Client: The target is 2-amino-4-hydroxy-6-hydroxymethyldihydropteridine diphosphokinase from Actinomycetota.

Target sequence: MIAAPAVVGLGGNVGDVVAAFRRALQSLDATDGVRVISVSSLLRTAPVGGPEQDDFLNAAVLLAVELEPVELLAVLQALEVAAKRVRAERWGPRTLDLDLLWWADQSLETTALTLPHPGLTERRFALQPLVEVAPSALTGDGRSYADILLTLPSEGVEVIGGPSLVYDPTSTDNGGSESCRT

Starting minibinder: MEDPKEEIFKILDEEFSENEKERRIQLSIYKAIAPYFGDGDKEFIKQYKKLIKLYKKLKKLEEEKKR

Co-folded model of the target and the binder:
Amino acid sequence: MIAAPAVVGLGGNVGDVVAAFRRALQSLDATDGVRVISVSSLLRTAPVGGPEQDDFLNAAVLLAVELEPVELLAVLQALEVAAKRVRAERWGPRTLDLDLLWWADQSLETTALTLPHPGLTERRFALQPLVEVAPSALTGDGRSYADILLTLPSEGVEVIGGPSLVYDPTSTDNGGSESCRT
Amino acid sequence: MEDPKEEIFKILDEEFSENEKERRIQLSIYKAIAPYFGDGDKEFIKQYKKLIKLYKKLKKLEEEKKR
């Protein structure tokens, strides 16, 4: 089976959201048939019309996937369930959202899912990081997402960290023994 | 003593014995979410069984194309 490129969007509330993103990305990269290719910068999104108190964080990841789209969706749903299982009384991220946004320049419309994600052309918090990791991605009817991004308002969306803040695969293990310079 | 991996393998044998690809996907899901639950957590097995049911539902919905 040939690996297909796919983009997953990540979202979460203020709190330990970066840790939640990193853990989810580590688990995705460890999933058989899934490999992290690159991650976007970290975005902060202000609430509608409001400043800043309960910022939402967003990012995206480009994956190489040897799964069917519904199989990846199942993995994403499993990670979302696991991430909120024991946080009931802890003040951490209110949600961890993992959204399958785009798949290999393909359109798919089933009862289970629609690809590309239909809200993508209207939501800068999802589209901007998608374009960062997949600048050549197209809509189902062949338009450039990069061009569409230029038409969206930029208010309330701020880059607050680079890709290594979101995920750095070289830091997953204690790399001391593996990082021997010789 | 109960080995959670052994119980997982029994579940996979019961649900996916003739579909090695789906069995492998479910094992990958187990590995992906195991760090979230701690060791020997009975809730893990319960949640894993729910996720298998969700997966089967998603596969059924995938086979039902939009009208």

Consultant: All structures and binding changes discussed here are computational predictions, unconfirmed by measurement.

Client: The first mutant combines I29G and A32V in the binder's helix 2. I29 rests against target A74 and V75, and the backbone of A32 hydrogen-bonds to target S27. Is it predicted to be a stronger or a weaker binder than the start?

Consultant: A far weaker one, with no reliable placement on the target. Glycine probably sacrifices packing and helix stability, while branched valine may crowd target S27, but their effects cannot be separated. The start remains the parent sequence.

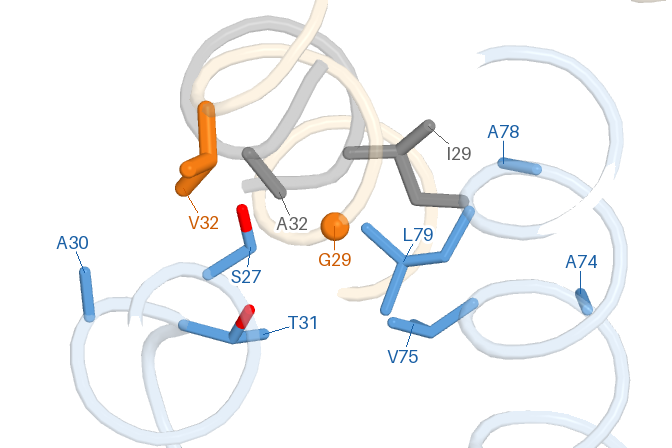
I29G and A32V near target S27, A74 and V75, with old side chains gray, new ones orange and target residues blue. Dashes in these pictures mark polar contacts in a single prediction; the description keeps to bonds found in a majority of the models.

Client: I25 in helix 2 leans on target E71, and Q47 in helix 3 grazes target V81. What do I25M and Q47V do to the strength of the complex?

Consultant: They are predicted to strengthen it, and both enter the parent sequence. Each new residue keeps the same partner. Elsewhere, binder I29 loses its packing with target A74 and V75, and binder E62 sits near the like-charged target E68, so the contacts don't explain the gain.

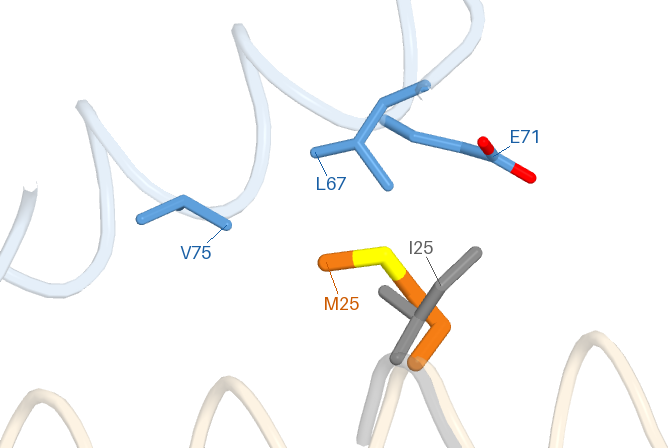
I25M beside target L67, E71 and V75.

Client: K46 in helix 3 has no lasting contact with the target. Relative to the parent sequence, is K46E tighter or looser?

Consultant: Neither; predicted affinity is about level, and the mutation is left out. E46 also finds no partner. Binder E43 now lies against target R85 but also near the negative target E89, effects that may offset each other.

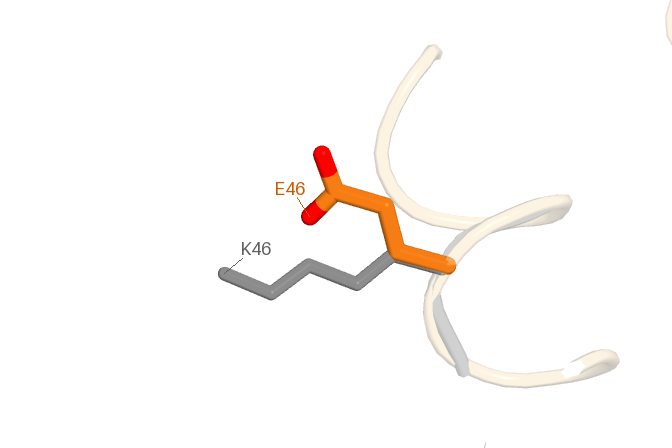
K46E, with no target residue close enough to draw.

Client: In helix 3, V47 brushes target V81, while L51 packs against target A78 and V81. Is binding increased, decreased or unchanged by V47Y with L51Q?

Consultant: Decreased, in the prediction, so neither is kept. Y47 reaches target V81 and R85, but Q51 retains only target A78. A polar amide probably suits this nonpolar patch less well than leucine, although the bulky tyrosine could share the blame.

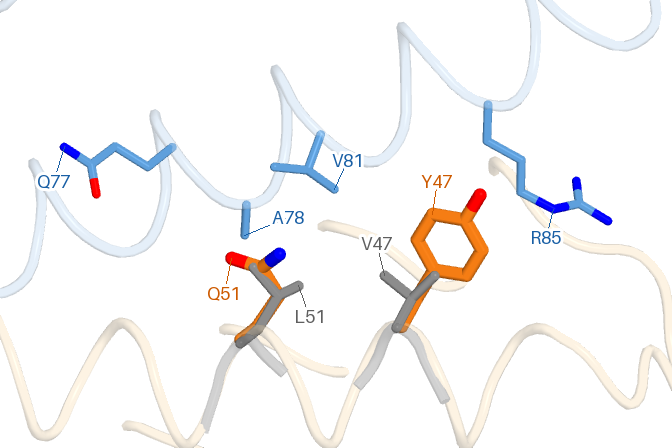
V47Y and L51Q with target Q77, A78, V81 and R85.

Client: Farther along helix 3, K59 just reaches target V70, and L61 rests on target T111. Tell me if K59R with L61A compromises binding.

Consultant: No, predicted binding is intact, though no better, so the parent sequence stands. R59 forms a salt bridge with target E68, and A61 fits against target T111 and A112. Position 61 may not need a large side chain, or the new bridge may compensate for its loss.

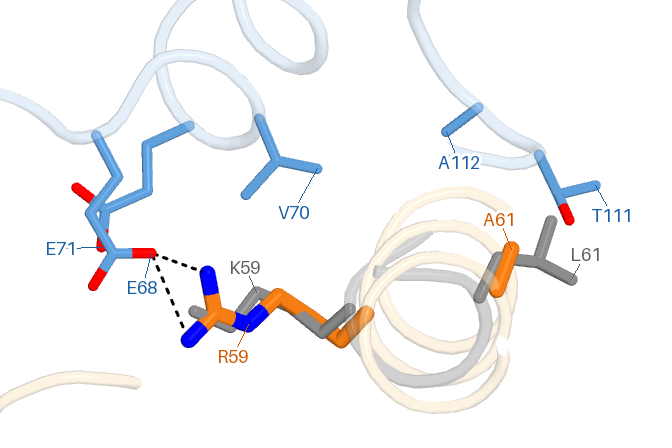
K59R and L61A near target E68, V70, T111 and A112.

Client: E62 in helix 3 touches target V70 and sits close to the negative target E68. I'm tempted to drop E62D from the panel. Would I miss a better binder?

Consultant: Yes, keep it; it is predicted to bind better and joins the parent sequence. D62 still touches target V70 and hydrogen-bonds to target T110, although binder K21 loses its salt bridge to target E68. The shorter side chain no longer puts its charge beside that glutamate, which plausibly eases repulsion.

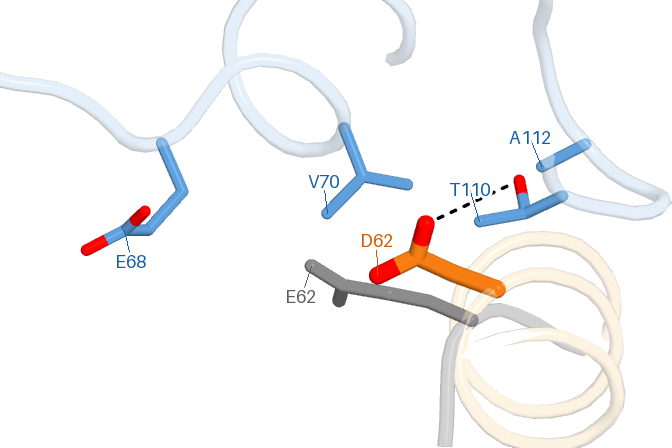
E62D among target E68, V70, T110 and A112.

Client: P35 in helix 2 makes no consistent target contact. Which better describes P35A, a stronger binder than the parent sequence or a weaker one?

Consultant: A much weaker one by prediction, so proline stays. A35 has no partner either, and binder S28 even gains a hydrogen bond to the backbone of target D32. The contacts don't account for the loss; perhaps proline shapes the end of the helix.

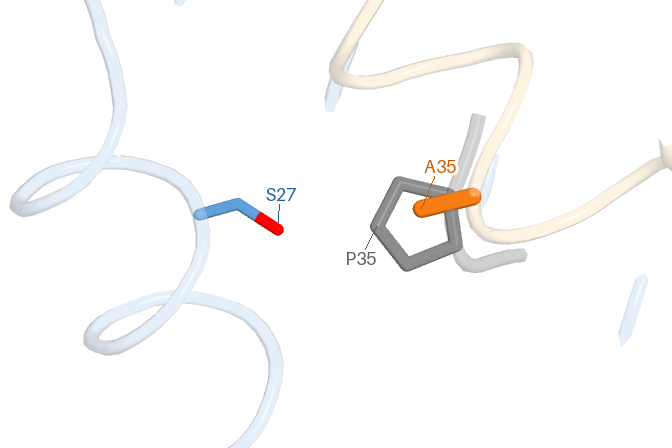
P35A with target S27.

Client: Binder D62 contacts target V70 and hydrogen-bonds to target T110. What does D62S do to the strength of the complex?

Consultant: Nothing notable is predicted, and aspartate stays. S62 keeps the V70 contact without the hydrogen bond, suggesting that bond matters little. Aspartate and serine are both shorter than glutamate, and both may benefit from keeping negative charge away from target E68.

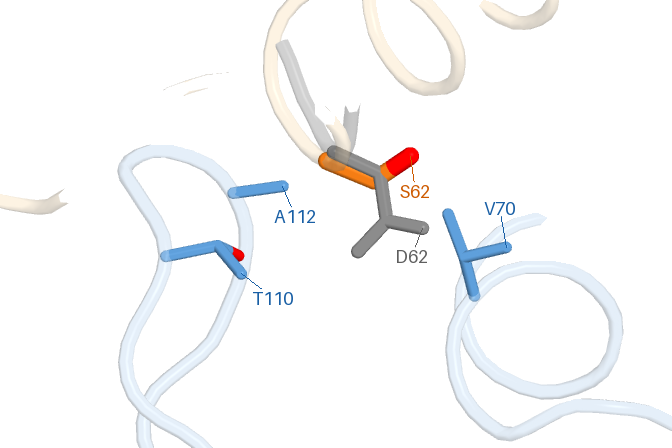
D62S beside target V70, T110 and A112.

Client: Q26 in helix 2 has no regular target partner, and L61 in helix 3 lies against target T111 and A112. Is the mutant with Q26M and L61E tighter or looser?

Consultant: Tighter, as modelled, and both mutations carry forward. E61 keeps both contacts and adds a hydrogen bond between its backbone and that of target T111. M26 makes no stable contact, but binder I29 regains target A74 and V75, while binder D62 loses its bond to target T110. The helices may settle better against the surface, though neither mutation can be credited alone.

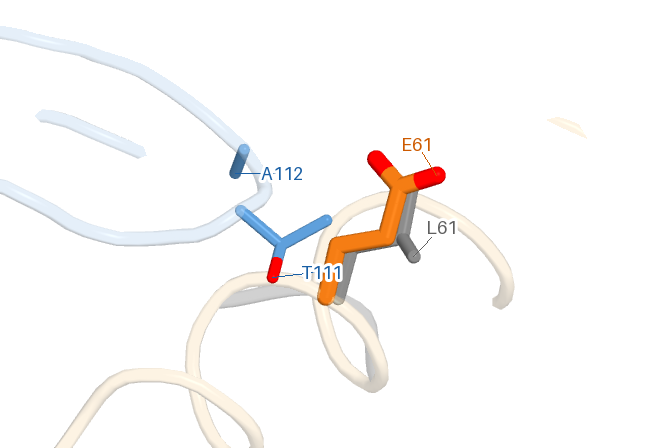
L61E against target T111 and A112.

Client: L58 in helix 3 nestles among target V70, L73, A74 and Q77, while K65 skims target E109, T110 and T111. How would you classify the effect of L58Y with K65L on binding?

Consultant: Greatly decreased, according to the prediction; neither is adopted. Y58 hydrogen-bonds to target Q77 and reaches A112 but gives up V70 and A74, while L65 meets target T110. Despite some gains elsewhere, the salt bridge from binder K21 to target E71 disappears, as does the backbone bond from binder E61 to target T111. The ring may be too large for leucine's niche.

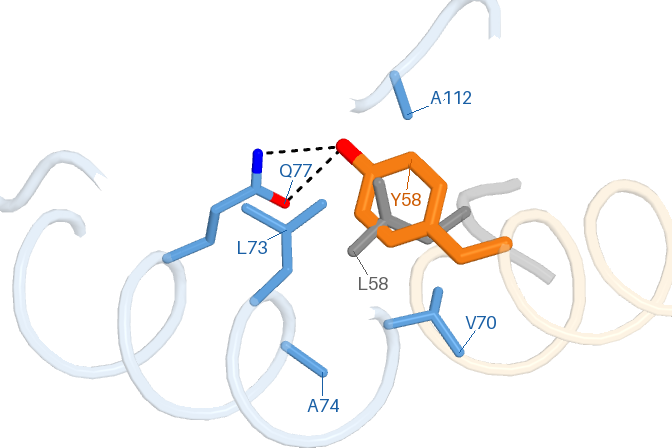
L58Y among target V70, L73, A74, Q77 and A112.

Client: Neither F9 in helix 1 nor L27 in helix 2 holds a contact with the target. Do F9E and L27K compromise binding?

Consultant: No, computed binding is about the same, and the parent sequence is unchanged. Neither new residue engages the target, though binder E43 slips off target R85. The charges are probably tolerated because they lie outside the interface.

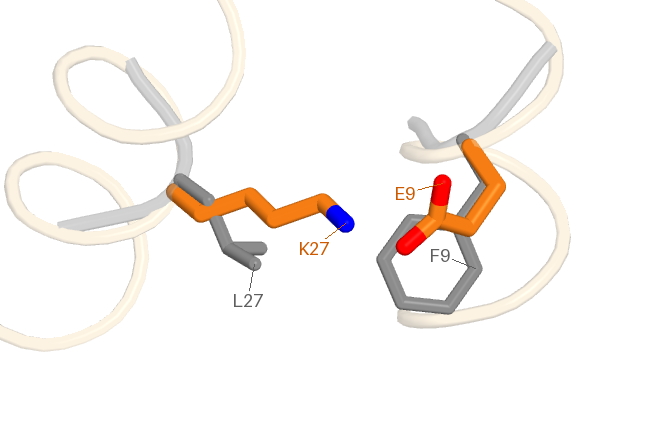
F9E and L27K, with no target residue near enough to show.

Client: K46 and Y48 in helix 3 also lack persistent target contacts. If I drop the mutant pairing K46E with Y48F, do I miss a better binder?

Consultant: No, it is expected to bind about the same, so it is set aside. Both positions remain without partners, which probably explains the indifference. Binder I33 picks up target L79 to no evident benefit.

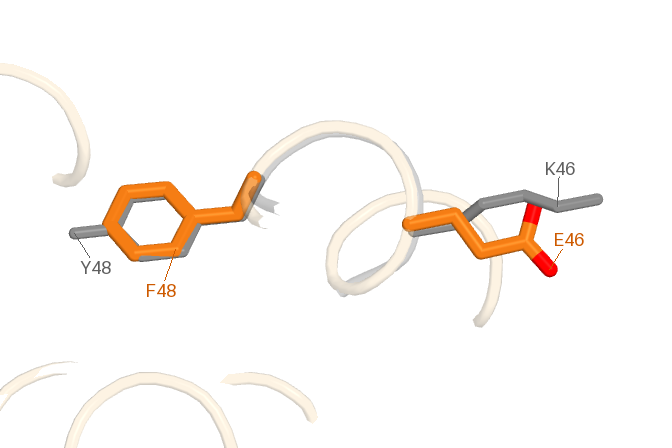
K46E and Y48F, with no target residue within drawing range.

Client: Binder L58 sits among target V70, L73, A74 and Q77, and binder E64 lightly touches target T111. Does L58F with E64A make a stronger or a weaker binder?

Consultant: A far weaker one is predicted, and both are discarded. F58 trades target A74 for A112, A64 has no partner, and binder E61 loses both its backbone bond to target T111 and its packing with A112. This echoes the tyrosine mutant and suggests that a ring at 58 displaces this end of helix 3, although neither ring appears without a second mutation.

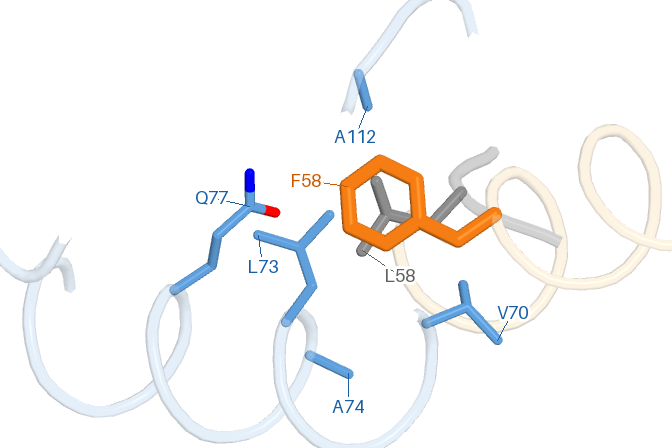
L58F with target V70, L73, A74, Q77 and A112.

Client: Y36 in helix 2 lies across target R23, L79, A82, A83 and V86. What does Y36K do to the complex?

Consultant: It sharply weakens predicted binding, so tyrosine stays. The binder no longer has a well-defined position on the target. A flexible, charged lysine probably cannot cover this largely nonpolar patch as the broad ring does, and target R23 may repel it.

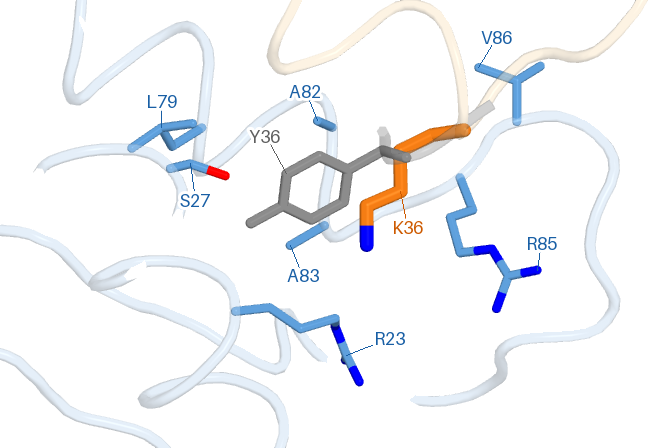
Y36K among target R23, L79, A82, A83 and V86.

Client: K21 in helix 2 forms a salt bridge with target E71. Is K21R tighter or looser than the parent sequence?

Consultant: Neither; modelled affinity roughly matches, and lysine is retained. R21 makes the same bridge, so either positive side chain appears to serve.

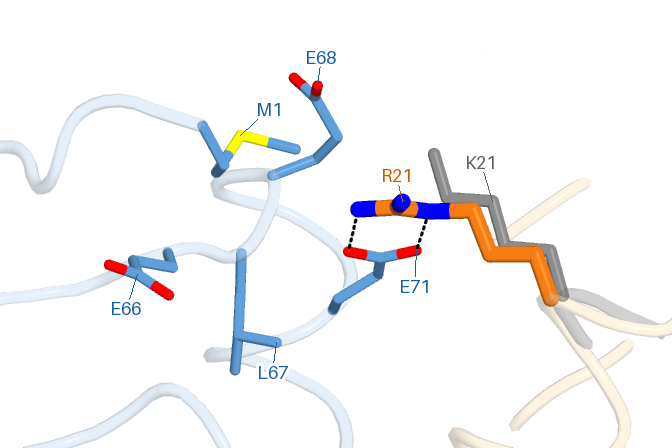
K21R near target L67, E68 and E71.

Client: E43 in helix 3 rests against target R85. Classify binding with E43G as increased, decreased or unchanged.

Consultant: Essentially unchanged in the prediction, so the parent sequence stands. G43 only grazes target R85, which suggests that the glutamate's contact contributes little despite the opposite charges.

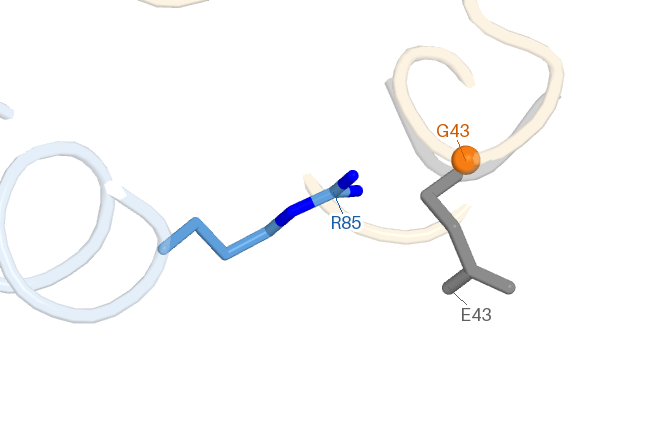
E43G beside target R85.

Client: K65, near the end of helix 3, makes glancing contact with target E109, T110 and T111. Does K65E compromise binding?

Consultant: No, predicted binding holds without improving, and the mutation is not kept. E65 still skims target E109 and T110, and the backbone of binder E64 gains a hydrogen bond to target T111. Position 65 is probably too loosely engaged for its charge to matter.

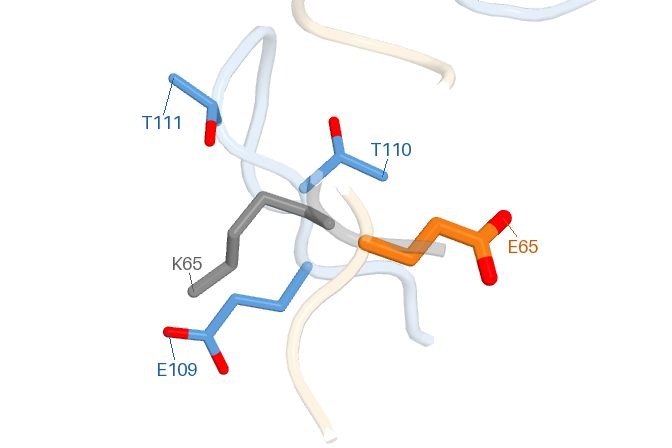
K65E near target E109, T110 and T111.

Client: Which design is best overall?

Consultant: The one carrying I25M, Q26M, Q47V, L61E and E62D. It is predicted to bind far better than the start, and its interface is modelled with confidence.

Its sequence: MEDPKEEIFKILDEEFSENEKERRMMLSIYKAIAPYFGDGDKEFIKVYKKLIKLYKKLKKEDEEKKR

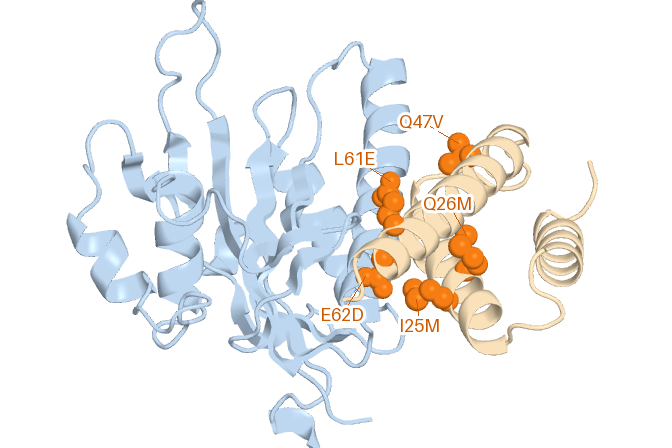
The whole final complex, with the target pale blue, the binder pale orange and side chains that differ from the start as orange spheres.

Client: What does this target want from a binder?

Consultant: The predictions favor two helices laying nonpolar side chains along the target helix that runs from V70 to V86. At one end, they favor the aromatic binder Y36 over target L79, A82, A83 and V86. At the other, they favor a leucine-sized residue at binder 58, among target V70, L73, A74 and Q77. Binder I29, I33, L51 and Y55 cover the alanines and valines between, with the small A32 beside target S27.

Around that core, they favor a positive residue at binder 21 facing target E71, a short aspartate or serine at 62, and the backbone of 61 close to target T111. Binder M25 with V47, and M26 with E61, are supported only as pairs. Binder P35 is worth keeping despite its lack of steady contacts, whereas positions 9, 27, 43, 46, 48 and 65 tolerate at least some change.

They argue against lysine at 36 and alanine at 35. Less certainly, because those mutations come in pairs, they also disfavor aromatic rings at 58, glycine at 29 with valine at 32, and glutamine at 51 with tyrosine at 47.